# Fitting a nanobody to a helical face of a Thermoplasma DUF3303 protein

The site posed a problem of mixed chemistry. Its helices and loops placed aromatic and aliphatic side chains among acids, amides and basic groups, so a binder had to cover the greasy parts while accommodating their polar neighbors. The target was a DUF3303 domain-containing protein from Thermoplasma, possibly a single domain of it, and the binder was a 117-residue nanobody. All structures and binding effects here were computed, and only experiments could confirm them.

Target sequence: MAFVIFKSKGDDENAINNFLQEDRVSRMTVLKRDGSMYGEDGTIYLFEGNDEAVNYVKSIKPASMVELDSKEAEKIYRKIKEENDNAEEGMGFVFG

Starting nanobody: QVQLQESGGGLVQAGGSLRLSCAASGSTSGIKAMGWYRQAPGKQRELVAVIAGRYTNYADSVKGRFTISRDNAKNTVYLQMDSLRPEDTAVYYCNAFDDRDGGVVYWGQGTQVTVSS

Co-folded model of the target and the binder:
Amino acid sequence: MAFVIFKSKGDDENAINNFLQEDRVSRMTVLKRDGSMYGEDGTIYLFEGNDEAVNYVKSIKPASMVELDSKEAEKIYRKIKEENDNAEEGMGFVFG
Amino acid sequence: QVQLQESGGGLVQAGGSLRLSCAASGSTSGIKAMGWYRQAPGKQRELVAVIAGRYTNYADSVKGRFTISRDNAKNTVYLQMDSLRPEDTAVYYCNAFDDRDGGVVYWGQGTQVTVSS
């Protein structure tokens, strides 16, 4: 499973919405987060998929989005995965 | 392999128009997206426009003046450039995203566009 993280500073919502609704992009796993929680200004978007899918989104992303450096993206990715794992553990304790 | 050939560049006065073409040849069945980039002297290469199916996207600096389109039968993408400005002067490159081998990007050799005042 490969990933990429883009950052958006602007309010180019129409271009971003068109991008997210593109046929192949819309079938990917996409997570949207407030970047301030991860040391980034603006909004971050995490895309997950195979290598082809990740490379595809890089090739068509809106001009208003910037690809994060791989070292920074990996740190943020690990943080998001930890958050999801902790939430699942918390849900398990509540239900079971 | 995919080969990309740009054409249509040249010298034009400000306010004028040009139409760039990029013909893809070779093993083209895997091409999923095509786009135009430009690089002015001393600047980084920047996106101008991209097309994938019905999806299009443009740099803010060219919205409303440039239009990307394609002819699927000819595997050709076009960039209609209207209301040209001196700051549009650059080498314009076509690229294509192919889905082989985890995604491969092919680049053309570029075509010069010069807009005189």
């Amino acid at each position: 499973m490969a990933f990429v993280i883009f950052k958006s500073k602007g309010d180019d919502e129409n271009a971003i919405n068109n991008f997210l609704q593109e046929d192949r992009v819309s079938r990917m796993t996409v997570l949207k987060r407030d970047g301030s929680m991860y040391g980034e200004d603006g909004t971050i978007y995490l895309f997950e998929g195979n290598d082809e899918a990740v490379n595809y989104v890089k090739s068509i992303k809106p001009a208003s989005m910037v690809e994060l450096d791989s070292k920074e993206a990996e740190k943020i990715y690990r943080k998001i995965k930890e958050e999801n794992d902790n939430a699942e553990e918390g849900m398990g304790f509540v239900f079971g | 392999q995919v080969q990309l050939q740009e054409s249509g560049g040249g010298l034009v006065q400000a306010g004028g128009s040009l139409r760039l073409s990029c013909a893809a040849s070779g093993s083209t069945s895997g091409i999923k997206a095509m786009g135009w980039y430009r690089q002015a002297p001393g600047k980084q290469r920047e996106l101008v426009a991209v097309i994938a199916g019905r999806y299009t996207n443009y740099a803010d600096s060219v919205k409303g003046r440039f239009t990307i389109s394609r002819d699927n039968a000819k595997n050709t993408v076009y960039l209609q450039m209207d209301s040209l400005r001196p700051e549009d002067t650059a080498v314009y490159y076509c690229n294509a995203f192919d889905d082989r081998d985890g995604g491969v990007v092919y680049w053309g050799q570029g075509t010069q566009v010069t807009v005189s005042s």

Numbering runs sequentially along each chain and follows no antibody scheme. Each candidate was built from, and compared with, the best design so far, called the reference. All mutations were in the binder.

## Glycine 102 to valine

Binder Gly102, in CDR3, made a backbone hydrogen bond to target Asn55. With valine there, the predicted interaction suffered badly, and the starting design remained the reference. No reliable bound structure emerged. Glycine allows close approach and unusual backbone angles, and a branched side chain may have denied the loop either.

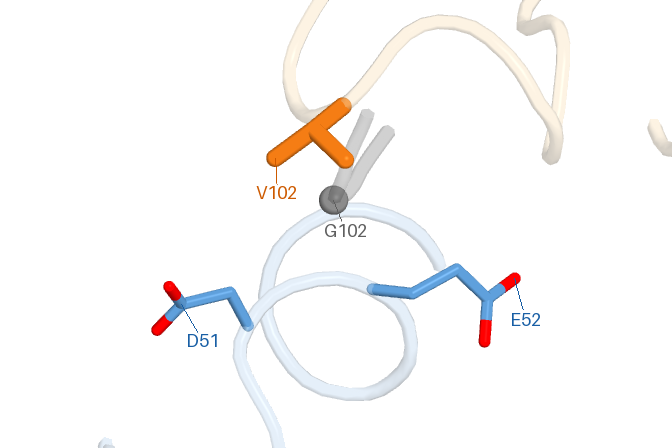
Glycine 102 to valine, overlaid on the reference pose near target Asp51 and Glu52, with the old side chain gray, the new one orange and target residues blue. Throughout, dashed lines are the polar contacts of just the one model drawn; the text goes by what most predictions agree on, which may be fewer bonds.

## Glycine 103 to asparagine

The neighboring Gly103 only grazed target Glu52 and Asn55. Where asparagine replaced it, predicted affinity fell steeply, and the binder's placement became uncertain. Even a lightly touching glycine may matter for a loop's shape.

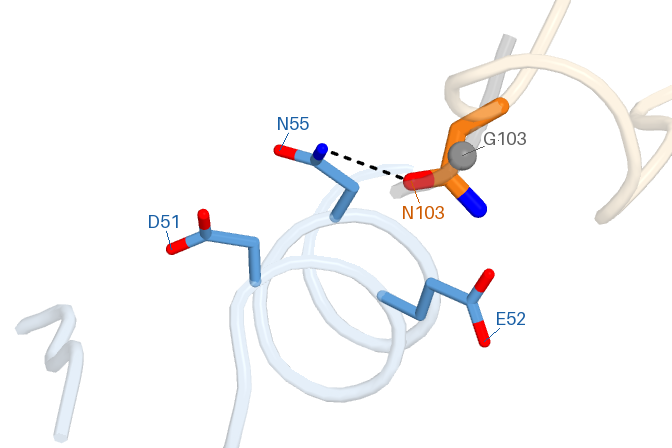
Glycine 103 to asparagine beside target Asp51, Glu52 and Asn55.

## Alanine 52 to tyrosine, tyrosine 58 to valine and glycine 102 to arginine

In CDR2, Ala52 brushed target Glu22, Tyr56 and Ile60, and Tyr58 brushed target Ala63. Gly102 held its bond to target Asn55. The three mutations were predicted to make the binder far less potent, and left no dependable pose. Crowding at position 52 or 102 was plausible, but the individual effects could not be separated.

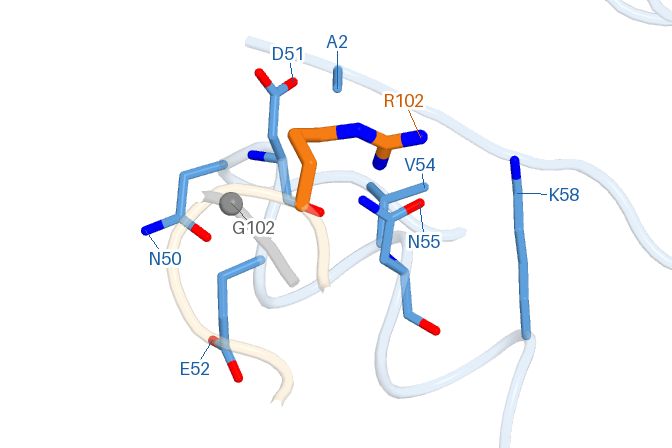
Glycine 102 to arginine, overlaid on the reference pose near target Asp51, Glu52, Asn55 and Lys58.

## Alanine 52 to leucine, tyrosine 55 to proline and asparagine 57 to proline

Binder Tyr55 lay against target Asn18, Phe19, Glu22 and Ile60 and hydrogen-bonded to the backbone of Ile60. Asn57 rested on target Pro62, while Ala52 made only glancing contact. This candidate was modelled as a much weaker binder, with no convincing docked arrangement. Losing the ring, stiffening CDR2 with prolines and enlarging position 52 could each have contributed.

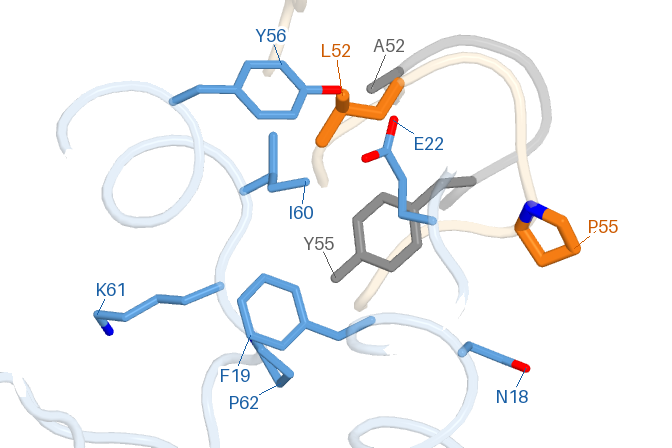
Tyrosine 55 to proline and alanine 52 to leucine, overlaid on the reference pose near target Phe19, Glu22, Tyr56 and Ile60.

## Asparagine 57 to histidine, phenylalanine 97 to isoleucine and glycine 102 to valine

Phe97, in CDR3, covered target Asn55, Tyr56 and Ser59. Asn57 met target Pro62, and Gly102 bonded to target Asn55. The computed interaction deteriorated sharply, and the pose was unresolved. Valine 102 had done as much alone, so this candidate said little about the other mutations.

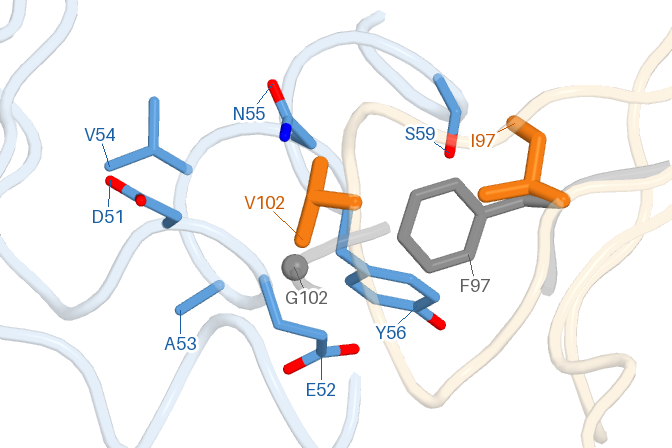
Phenylalanine 97 to isoleucine and glycine 102 to valine, overlaid on the reference pose near target Glu52, Asn55, Tyr56 and Ser59.

## Tyrosine 55 to methionine, phenylalanine 97 to lysine and glycine 102 to threonine

The original rings lay on the target's Phe19 and Tyr56 patches, respectively, and the glycine bonded to target Asn55. With all three replaced, expected affinity dropped a long way, and no trustworthy complex formed in the model. Flexible chains may have been poor substitutes for flat rings, although the branched threonine was also a suspect.

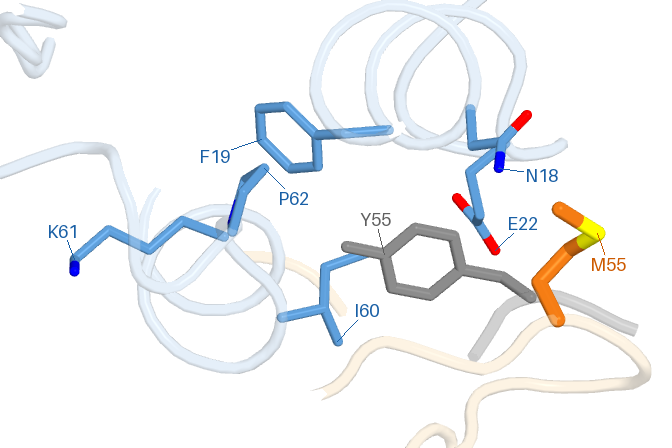
Tyrosine 55 to methionine, overlaid on the reference pose near target Asn18, Phe19, Glu22 and Ile60.

## Asparagine 57 to glycine

Asn57 sat against Pro62 in a target loop. Glycine was predicted to leave the binder much less potent, without a well-defined binding position. Removing the side chain probably sacrificed that packing and may have loosened CDR2.

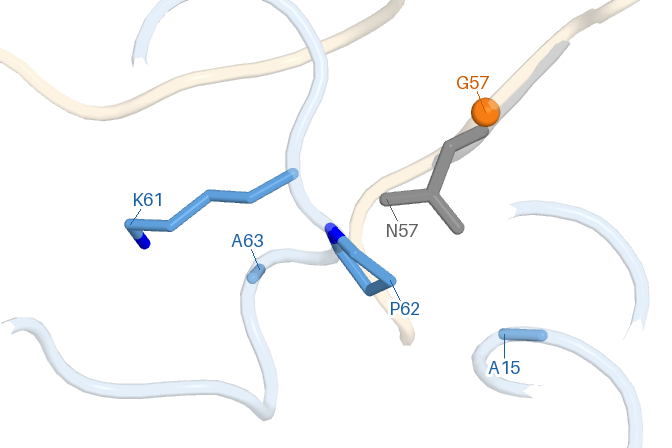
Asparagine 57 to glycine beside target Lys61, Pro62 and Ala63.

## Phenylalanine 97 to histidine

Phe97 lay along the target helix bearing Asn55, Tyr56 and Ser59. The histidine candidate was by far the weaker binder in the prediction and could not be placed reliably. Histidine is also a flat ring, but it is smaller and more polar, which suggested that this patch preferred a hydrophobic face.

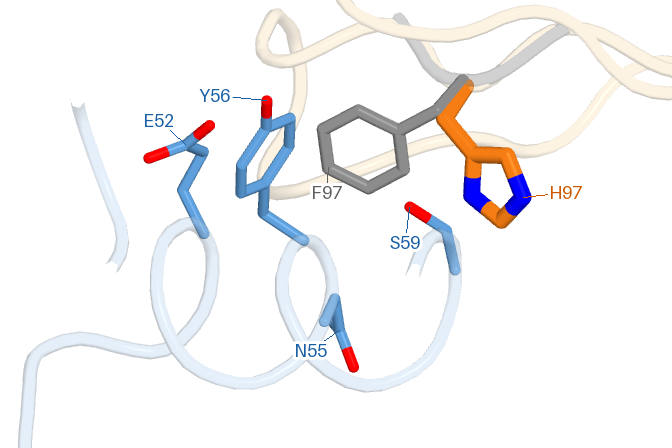
Phenylalanine 97 to histidine, overlaid on the reference pose near target Asn55, Tyr56 and Ser59.

## Glycine 103 to leucine

Gly103 passed lightly over target Glu52 and Asn55. With leucine, the modelled interaction suffered heavily, and the pose was again in doubt. Polar and nonpolar replacements had now fared alike, pointing to limited room or a need for glycine's backbone freedom.

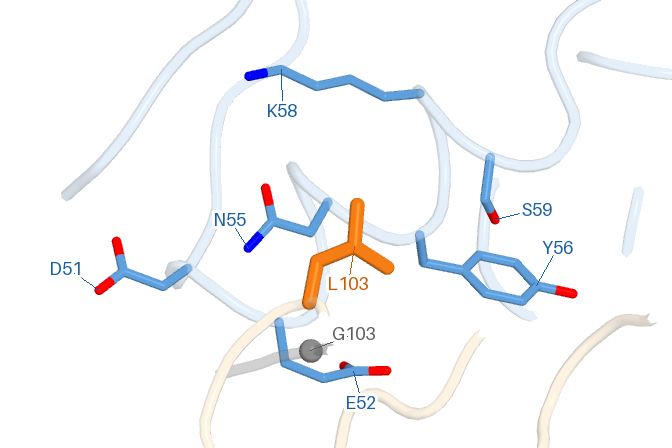
Glycine 103 to leucine, overlaid on the reference pose near target Glu52, Asn55 and Ser59.

## Lysine 32 to aspartate, threonine 56 to lysine and phenylalanine 97 to tyrosine

Lys32, in CDR1, leaned on target Tyr56 and Arg24, despite sharing the arginine's positive charge. Thr56 had no lasting contact, and Phe97 covered target Asn55, Tyr56 and Ser59. With these mutations, predicted affinity plunged and no credible pose remained. An acid near Arg24 looked complementary, but any benefit may have been outweighed by its shorter reach or by the accompanying changes.

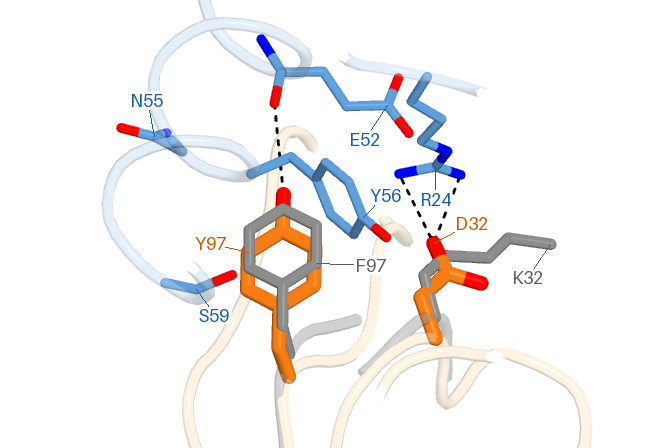
Phenylalanine 97 to tyrosine and lysine 32 to aspartate beside target Arg24, Asn55, Tyr56 and Ser59.

## Tyrosine 55 to phenylalanine

Tyr55 both packed around target Phe19 and bonded to the backbone of target Ile60. Phenylalanine was expected to render the binder far less potent, and its docking was uncertain. Since only the hydroxyl had been removed, that group's hydrogen bond was the likely missing piece.

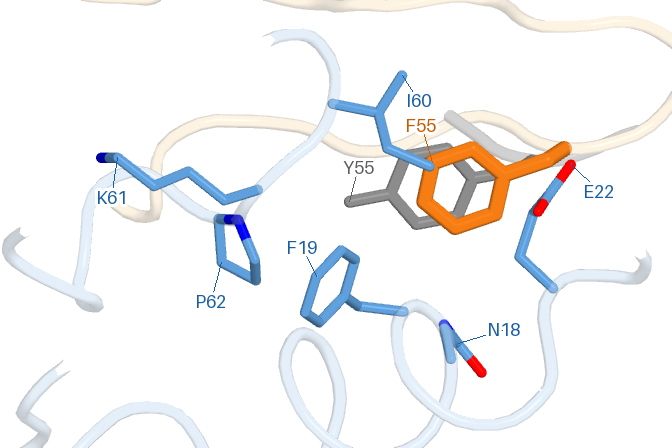
Tyrosine 55 to phenylalanine beside target Asn18, Phe19, Glu22 and Ile60.

## Aspartate 99 to glutamate

Asp99, in CDR3, pressed against target Glu52, acid beside acid. The glutamate candidate was predicted to be neither appreciably stronger nor weaker, so the starting design stayed the reference. The longer side chain reached target Arg24 to form a salt bridge but still lay against Glu52. An exposed ion pair often gains little, because both partners must give up water and freedom of movement.

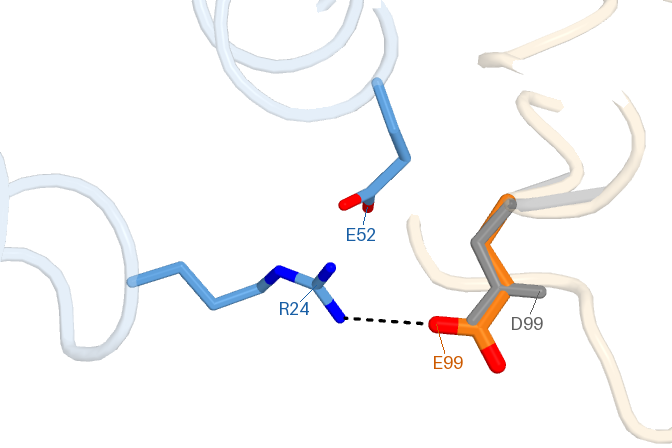
Aspartate 99 to glutamate with target Arg24 and Glu52.

## Alanine 59 to proline, arginine 100 to serine and valine 105 to threonine

Ala59, in CDR2, skimmed target Ala63, while Arg100 and Val105 in CDR3 made no persistent contact. The predicted interaction benefited, and this candidate became the reference.

Pro59 packed against target Ala63, and binder Asn57 gained a hydrogen bond to that alanine's backbone. Binder Asp60 no longer sat close to the like charge of target Asp12. Proline may have steadied this edge of the interface. Ser100 and Thr105 still made no regular contact, but they could have acted indirectly, so no single mutation could take the credit.

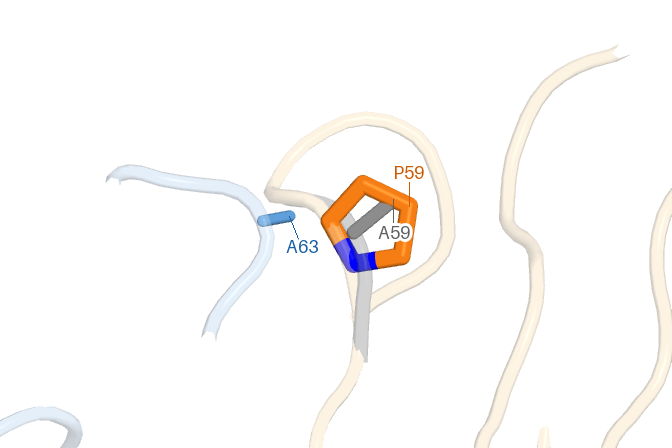
Alanine 59 to proline beside target Ala63.

## Asparagine 57 to aspartate

In the new reference, Asn57 packed on target Pro62 and bonded to the backbone of target Ala63. Where aspartate took its place, predicted affinity climbed substantially, and the mutation was carried forward into the next reference.

Asp57 kept both contacts, and the backbone of binder Thr56 gained a hydrogen bond to target Asn18, although binder Asp60 moved back near target Asp12. Aspartate preserves the bulk that glycine had removed, and its carboxylate may have accepted a stronger hydrogen bond, seating CDR2 more firmly. The contacts alone did not fully explain the size of the gain.

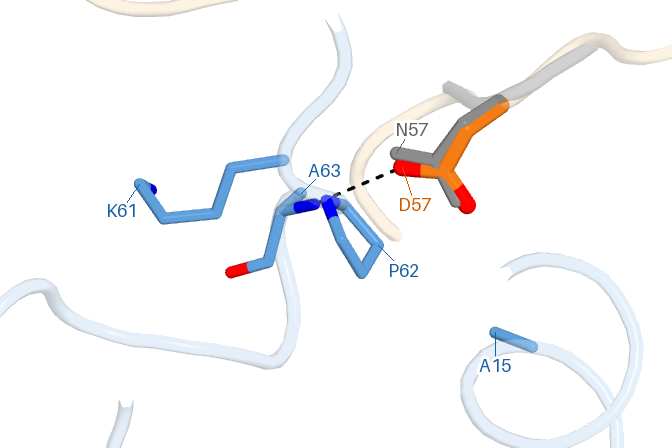
Asparagine 57 to aspartate beside target Ala15, Lys61, Pro62 and Ala63.

## Tyrosine 55 to leucine, proline 59 to arginine and phenylalanine 97 to leucine

Tyr55 bonded to target Ile60 and packed around it, Pro59 met target Ala63, and Phe97 lay on target Tyr56 and its neighbors. These mutations were computed to make the binder far less potent than the reference, with no secure pose. Leucine is hydrophobic but offers neither a flat face nor a hydroxyl, though the arginine may have shared the blame.

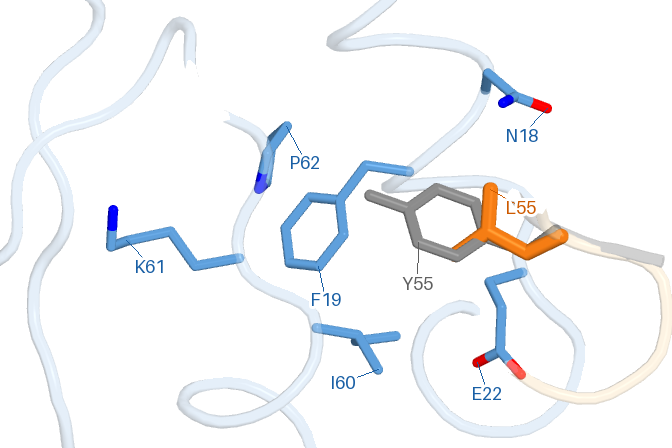
Tyrosine 55 to leucine, overlaid on the reference pose near target Asn18, Phe19, Glu22 and Ile60.

## Tyrosine 55 to tryptophan

Tyr55 contacted target Asn18, Phe19, Glu22 and Ile60, including the Ile60 backbone. The tryptophan candidate was predicted to be much the weaker binder.

The larger ring kept the packing and extended it to target Ala15 and Pro62, but the hydrogen bond to Ile60 vanished, as did the one from binder Thr56 to target Asn18. Binder Asp99 gained a salt bridge with target Arg24, and binder Asp60 moved away from target Asp12. Broader contact and better charge pairing apparently could not replace the hydrogen bonds.

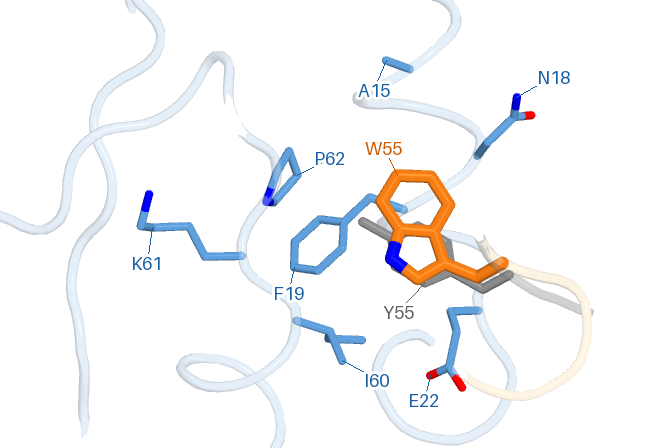
Tyrosine 55 to tryptophan beside target Ala15, Asn18, Phe19, Glu22, Ile60 and Pro62.

## Tyrosine 55 to phenylalanine, with Asp57 and Pro59 present

Tyr55 still combined ring packing with its bond to target Ile60. On this background too, the modelled interaction suffered greatly with phenylalanine.

This time the pose was interpretable. The ring touched the same target residues, yet the bond to Ile60 was gone, along with that between binder Thr56 and target Asn18. This was the clearest sign that the hydroxyl helped position CDR2.

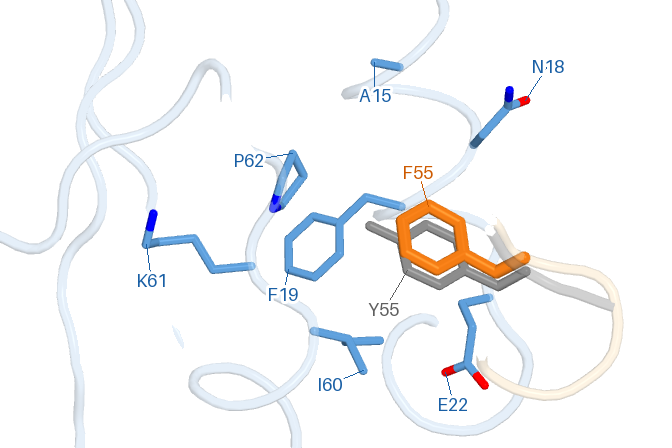
Tyrosine 55 to phenylalanine beside target Asn18, Phe19, Glu22, Ile60 and Pro62.

## Lysine 32 to phenylalanine

In the reference, Lys32 packed only on target Tyr56. With phenylalanine, predicted affinity fell sharply, and the reference was retained.

The ring lay on target Arg24 instead of Tyr56. Binder Asp99 formed a salt bridge with Arg24, while binder Thr56 lost its bond to target Asn18. A rigid ring may have shifted the binder where lysine's slender chain had fitted, disturbing CDR2 from a distance.

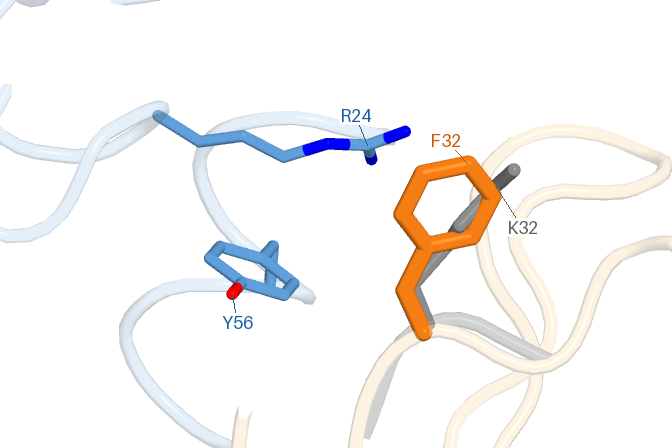
Lysine 32 to phenylalanine with target Arg24 and Tyr56.

## The resulting design and what the target favors

The best design combined asparagine 57 to aspartate, alanine 59 to proline, arginine 100 to serine and valine 105 to threonine. It was predicted to bind far better than the starting nanobody, and its interface was modelled with confidence.

Final nanobody: QVQLQESGGGLVQAGGSLRLSCAASGSTSGIKAMGWYRQAPGKQRELVAVIAGRYTDYPDSVKGRFTISRDNAKNTVYLQMDSLRPEDTAVYYCNAFDDSDGGVTYWGQGTQVTVSS

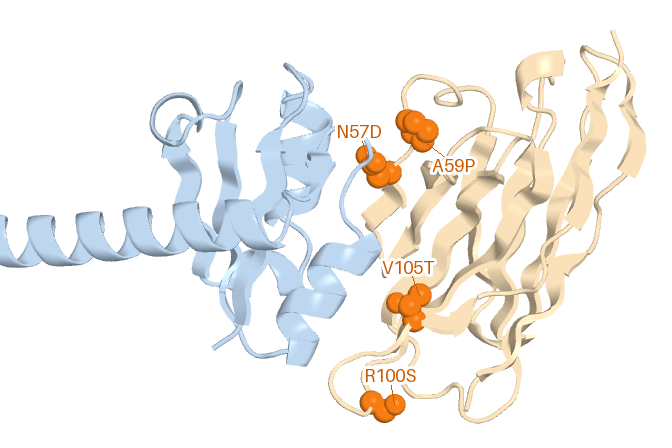
The whole final complex, with the target pale blue, the binder pale orange and the side chains that differ from the start shown as orange spheres.

In CDR2, the predictions favored tyrosine at 55, with its ring against target Asn18, Phe19, Glu22 and Ile60 and its hydroxyl available to the Ile60 backbone. They favored aspartate at 57, facing target Pro62 and Ala63, in a loop that let the Thr56 backbone reach target Asn18. Pro59 suited target Ala63, though its benefit was never isolated. Binder Leu47, Val50 and Lys63 supplied supporting contacts with target Ala63, Ile60 and Asp12, respectively, but were not varied.

Along the target helix from Glu52 to Ser59, the predictions favored a hydrophobic ring at binder position 97, lysine's flexible chain at 32 and glycines at 102 and 103. In the final model, the Gly102 backbone bonded to both target Glu52 and Asn55.

The changes to avoid were adding side chains to those glycines, removing the hydroxyl at 55 or the side chain at 57, and placing histidine at 97 or phenylalanine at 32. A salt bridge to target Arg24 never accompanied a predicted gain, and like charges persisted near target Asp12 and Glu52 in the best design. The predictions thus favored close fit and hydrogen bonds involving the backbone over extra bulk or tidier charge pairing.